Variants of a minibinder against putative esterase sll0410

The target was putative esterase sll0410 from Synechocystis sp.

Target sequence: MSDSPKPQLPPSPQGDHCLVHQQELEAVTEKWFEIMVRVQPHHTDYGGVVWHGTYLTWLETARVECLRSIGVDFADLVKLGCDLPVVSLALRYHRAIRLGQTAVIKVQMQEIQKVRLEWQNQIVCLETGEPCVTGKITLVAIDPAKGKIMRRLPPVVQEHLLKLRQ

Starting binder sequence: GIEYELEERFDRDLDSPEGRREIEEELQRLLQSDRPSDLGALFGLRYPTDVIIEMLLRDPDDGAIYPIRLALRYDAESSRLTIEYYRARER

A model of the two together, with the target as the first chain:
């Protein structure tokens, strides 16, 4: 019924751009969710370089928006008694992004292993095309009332997460 | 190739205010930032957490670029956080 336009996801750079093939490893999985952030002064340190903690907040935003795009909202998780904390984070910072540049934040959820949600992550500087941060972040479903790992995801959450595989 | 050598290792009790402050100060130094860390969730840890960060730092004395590796491991049963800081050397 609503014809209101939805926010558009940026197109995947891999789909439109095949300029360097020799050394690139192609992703085994299919789709990346992307957001873009223009670097602002509050993202940076004294030298105008994005400080390392900012990248984590951008990756979290991208992950949250990715889940929201398939119907998994944080408020709904709380109502279902489900928390998704990060329990593993392995990142490599290759190159700085500076004030005024544009960060392209790319996240991709891998196959669900019971209650573990593994995410591949990339942050690329739009202006240079160079990767700046790469790595893996793993979340685990926790029952916050009990502080224990859940035996399985709530069924409605699992059904929504399957949409990322389409 | 580049090899990493351990530069510093320390363990802190995250149940004490002194331990938390010391960890925060060390992370700020290692990350070359005086901002509060958005890694603040690491200091409120209630679950086993592994963090591996590799990055490039600029040496303040000669401007050379060096890779480093920061490894953090949280043991929820003991409330201990272990931090290992490595600096790469070219071989």
């Amino acid at each position: 019924m609503s014809d209101s336009p939805k926010p558009q996801l940026p197109p995947s750079p891999q789909g439109d751009h095949c300029l360097v093939h020799q050394q690139e490893l192609e992703a085994v999985t299919e789709k990346w969710f992307e957001i873009m952030v223009r670097v602002q002064p509050h993202h940076t340190d004294y030298g105008g370089v994005v400080w390392h903690g900012t990248y984590l907040t951008w990756l979290e935003t991208a992950r949250v928006e990715c889940l929201r795009s398939i119907g998994v909202d944080f408020a709904d998780l709380v109502k279902l008694g489900c928390d998704l904390p990060v329990v593993s984070l392995a990142l490599r910072y290759h190159r700085a992004i500076r004030l005024g540049q544009t960060a392209v934040i790319k996240v991709q959820m891998q196959e669900i292993q019971k209650v573990r949600l593994e995410w591949q992550n990339q942050i690329v500087c739009l202006e240079t095309g160079e990767p700046c941060v790469t790595g893996k972040i793993t979340l685990v479903a926790i029952d916050p009332a009990k502080g224990k790992i859940m035996r399985r995801l709530p069924p409605v959450v699992q059904e929504h997460l399957l949409k990322l595989r389409q | 190739g580049i090899e990493y050598e351990l530069e510093e290792r320390f363990d802190r009790d995250l149940d004490s205010p002194e331990g938390r402050r010391e960890i925060e100060e060390e992370l700020q130094r290692l990350l070359q930032s005086d901002r509060p860390s958005d890694l603040g969730a690491l200091f409120g840890l209630r679950y086993p957490t592994d963090v591996i960060i590799e990055m490039l730092l600029r040496d303040p004395d000669d401007g050379a670029i060096y890779p480093i590796r920061l490894a953090l491991r949280y043991d929820a049963e003991s409330s201990r956080l272990t931090i290992e800081y490595y600096r790469a050397r070219e071989r």

All structures and binding changes were predicted by computation, not measured.

The variant D50→S + E54→S + M55→V had far lower predicted affinity than the start, which remained the running best. In the start, binder D50 and E54, on the second strand, formed backbone hydrogen bonds with target V87, L89, L91 and Y93. E54 also formed a salt bridge with target R92, and binder M55 lay against target H52 and Y93. The variant could not be placed reliably on the target, and no single change could be blamed.

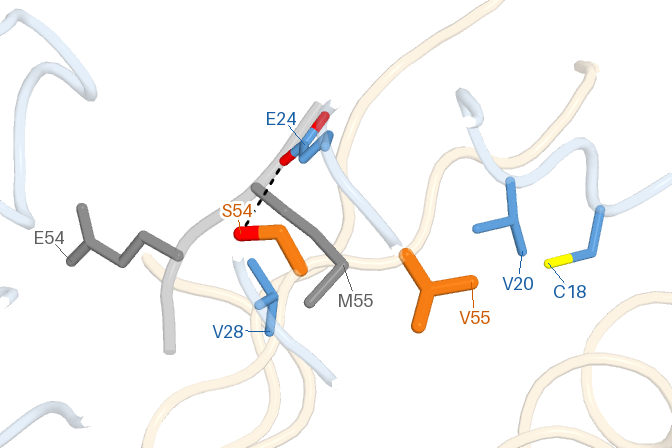
E54→S and M55→V near target C18, V20, E24 and V28, with the old binder overlaid on the new pose (old side chains gray, new ones orange, target residues blue). Here and below, any dashes link polar atoms that lie close in one sampled model; a bond that most other predictions lack is treated as absent in the text.

L31→Y, in the binder's first helix, raised predicted affinity and gave a new running best. Both leucine and tyrosine rested against target H52. Binder S33 gained a hydrogen bond to target D45, and binder D34 moved against D45 despite their like charges, while binder M55 lost contact with H52. An aromatic ring may suit the histidine better, although the benefit could also have come from the neighboring loop.

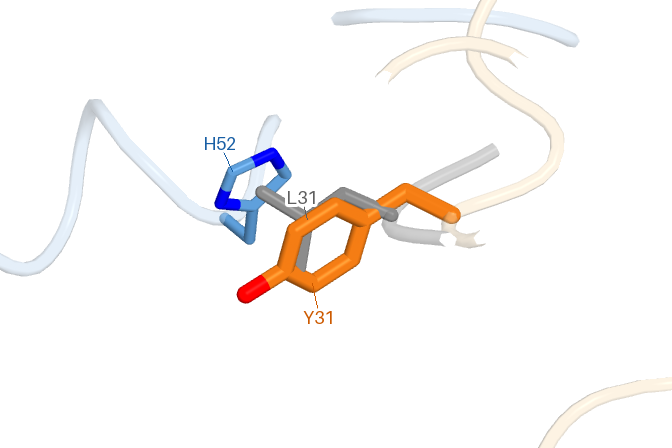
L31→Y beside target H52.

With D34→Y, predicted affinity fell far below the running best, and the change was dropped. In the loop after the first helix, binder D34 had contacted target D45 and Y46, with hydrogen bonds involving the backbone. Tyrosine made no consistent contact, and the pose shifted. Binder R35 gained a salt bridge with target D45 but lost its hydrogen bonds to the backbone of target H42 and T44. The small aspartate probably supported a polar network whose value outweighed the nearby like charge.

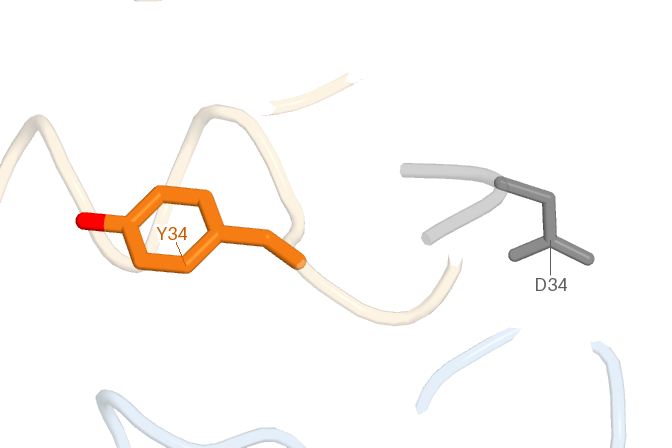
D34→Y, with the old binder overlaid on the new pose and no target residue near enough to be drawn.

S37→Y, in the same loop, gave higher predicted affinity and joined L31→Y in the running best. Serine had only grazed target W51 and H52, whereas tyrosine lay against both and hydrogen-bonded to H52. The larger side chain may have covered an aromatic surface that serine could scarcely reach.

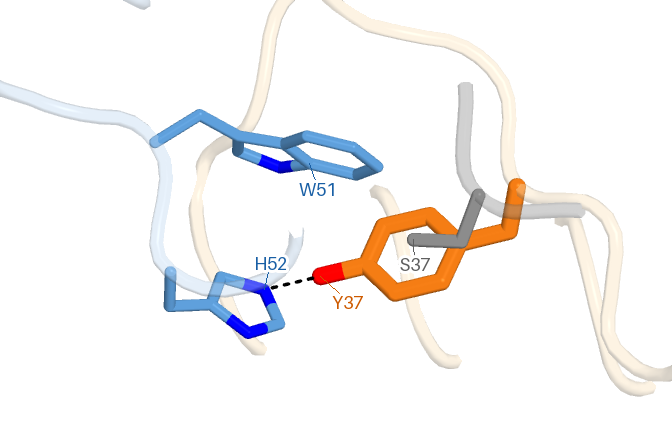
S37→Y with target W51 and H52.

E54→W left predicted affinity about the same and was not kept. Tryptophan preserved the backbone pairing with target L91 and Y93 and still lay along target R92, but could not form the salt bridge. Either that charge pair contributed little, or the contact between the indole ring and the arginine made up for it.

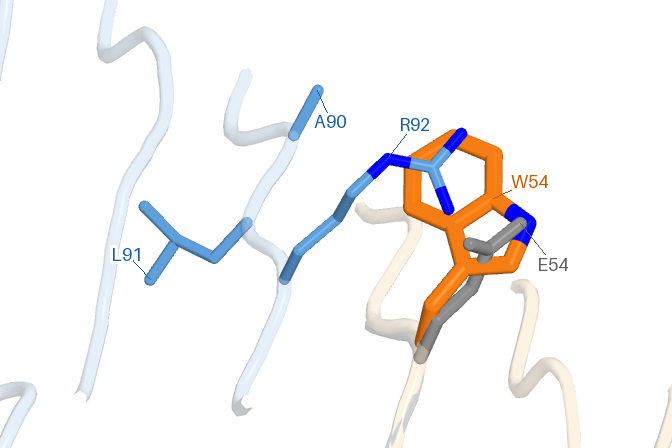
E54→W with target A90, L91 and R92.

Predicted affinity was essentially unchanged by I65→E, on the binder's third strand, so the running best stood. Neither residue touched the target consistently, which may explain why a charge could replace a hydrophobic side chain here. Binder R58 came near the like-charged target R98 without an evident net cost.

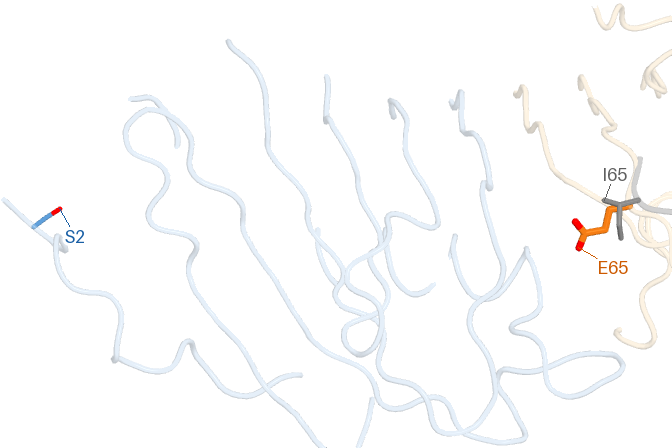
I65→E with target S2.

I53→V, on the second strand, lowered predicted affinity and was discarded. Isoleucine had reached both target L89 and Y93, but valine reached only Y93. Contacts also rearranged elsewhere: binder F43 met L89, and binder S33 and D34 lost their hydrogen bonds to target D45. Valine, one carbon smaller, probably filled this hydrophobic part of the interface less completely.

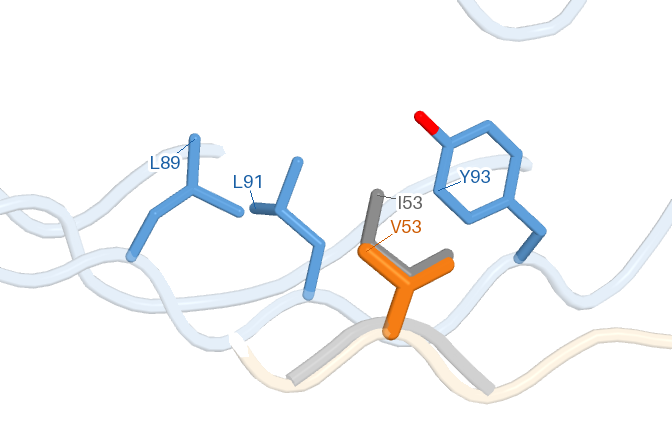
I53→V with target L89, L91 and Y93.

The loop change R35→H produced much lower predicted affinity and was not adopted. Arginine had hydrogen-bonded to the backbone of target H42 and T44 while lying against target D45 and W51. Histidine touched and hydrogen-bonded to W51 alone, and binder Y37 lost its contact with that tryptophan. The length of arginine and its several hydrogen-bond donors were likely needed to engage the target backbone.

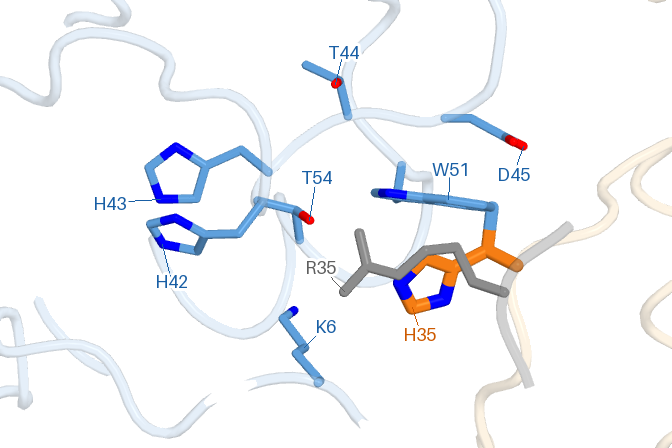
R35→H with target residues including H42, T44, D45 and W51.

M55→A gave predicted affinity comparable to that of the running best, which kept its methionine. The long side chain had spanned target H52 and Y93 from the second strand, whereas alanine contacted only Y93. Binder I52 and R69 gained contacts with target H17. The bulk of methionine appeared dispensable, though these new contacts may have masked a loss.

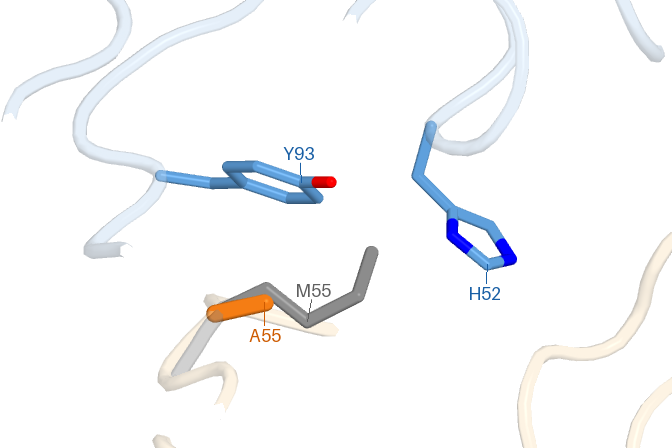
M55→A with target H52 and Y93.

When D50→S was made alone, predicted affinity was lower, and aspartate was retained. Serine made the same backbone hydrogen bonds with target V87 and L89, so the local contacts did not explain the decline. Farther away, binder L42 lost contact with target L56, and binder I2 and Q32 met target P10 and S4, respectively. This change may have contributed to the earlier loss with D50→S + E54→S + M55→V, although the background differed.

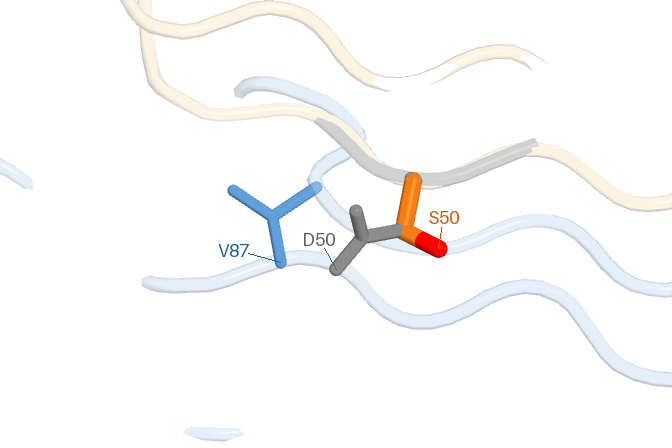
D50→S near target V87, with the old binder overlaid on the new pose.

T49→Q sharply lowered predicted affinity and was rejected. Threonine, on the second strand, had rested against target V87. Glutamine exchanged that contact for a backbone hydrogen bond to the same residue, and binder P48 moved against target V86 and V87. Meanwhile, binder Y37 lost its contact with target W51 and its hydrogen bond to target H52, and binder L42 parted from target L56. A short, branched side chain may seat the strand against the valine better than a long polar one.

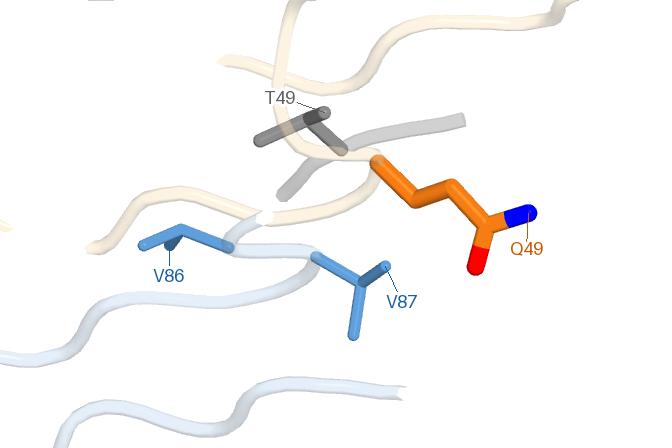
T49→Q with target V86 and V87.

Y37→F made little difference to predicted affinity, and tyrosine stayed in the running best. Phenylalanine lacked the hydroxyl for hydrogen bonding to target H52 and kept no consistent contact with either that residue or target W51. Binder Y31 also lost contact with H52, and binder S33 and D34 lost hydrogen bonds to target D45. The contacts did not explain why this was tolerated, and the earlier benefit of S37→Y could not be assigned firmly to its hydrogen bond or its modelled packing.

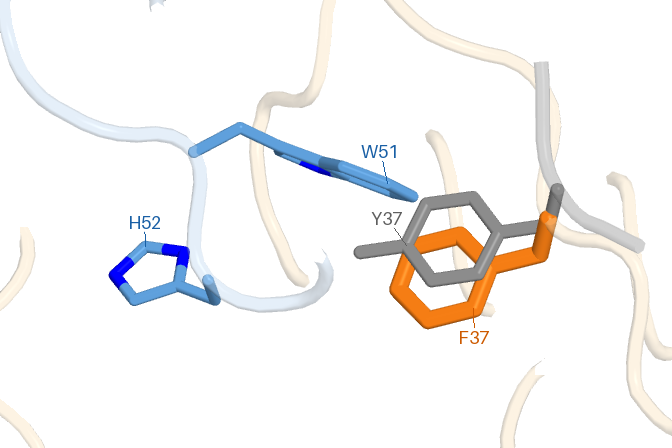
Y37→F with target W51 and H52.

For Y31→Q + L42→K + P67→I, predicted affinity was far lower, leaving the running best in place. No reliable binding arrangement emerged. Binder Y31 had contacted target H52, and binder L42, in the second helix, had nestled against target W51, G53 and L56. Binder P67, on the third strand, had no consistent target contact. Placing a charged lysine against a nonpolar patch was a plausible cause, but its effect was not separated from those of the other changes.

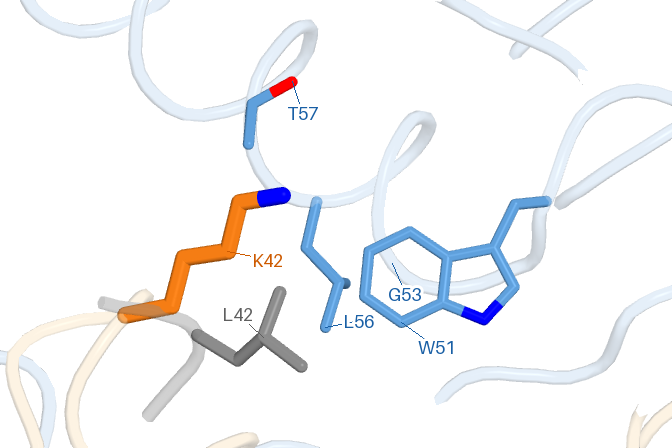
L42→K with target W51, G53, L56 and T57.

P48→D + I53→L + L56→P yielded higher predicted affinity and became the running best. Binder position 48, in the loop before the second strand, only brushed target V87 before and after, as did binder position 56 with target Y93 and H94. At binder position 53, leucine kept the contact with target Y93 and reached target L91 in place of L89. Leucine may have fitted this hydrophobic surface better, but no variant isolated it, so the gain belonged to the changes as a group.

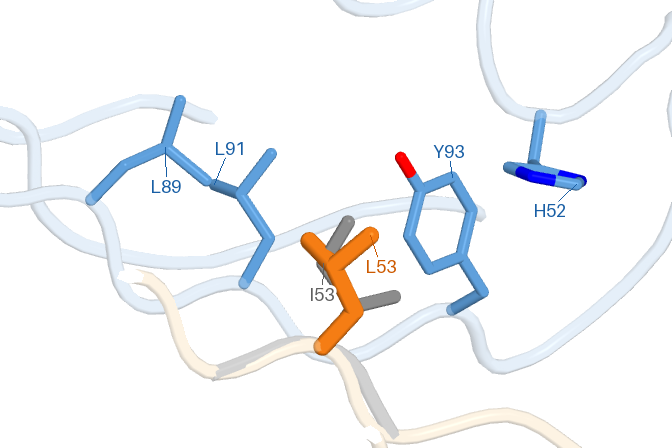
I53→L with target H52, L89, L91 and Y93.

The best design overall carried L31→Y + S37→Y + P48→D + I53→L + L56→P. Its predicted affinity was far higher than that of the start, and its interface was modelled with confidence.

Final binder sequence: GIEYELEERFDRDLDSPEGRREIEEELQRLYQSDRPYDLGALFGLRYDTDVILEMPLRDPDDGAIYPIRLALRYDAESSRLTIEYYRARER

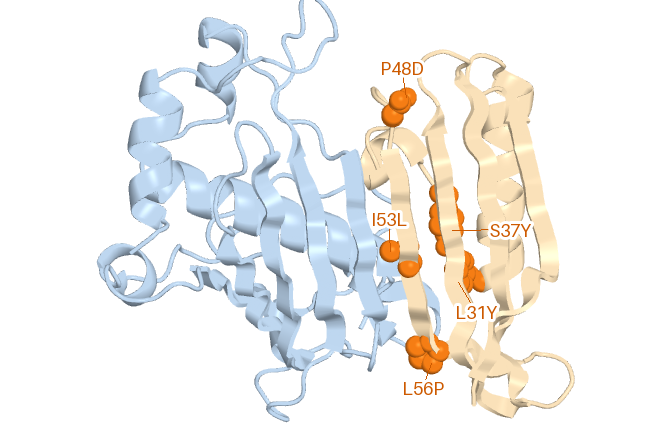
The whole final complex, with the target pale blue, the binder pale orange and the side chains that differ from the start as orange spheres.

The predictions favored a binder strand that paired, through the backbone of positions 50, 52 and 54, with target V87 to Y93. Along that strand they preferred a compact threonine at 49, aspartate over serine at 50, and a hydrophobic residue larger than valine at 53. Binder positions 54 and 55 were more permissive, accepting tryptophan and alanine, respectively.

They also favored a polar loop, with binder D34 against target D45 and Y46 and binder R35 reaching the backbone of target H42 and T44. Near target W51 and H52, aromatic residues were preferred at binder positions 31 and 37, with no evident need for a hydroxyl at 37. Binder L42 covered the adjoining nonpolar patch and is probably best kept hydrophobic, although it was never changed alone. The single changes most clearly to avoid were a bulky ring at 34, the shorter histidine at 35 and the longer, polar glutamine at 49.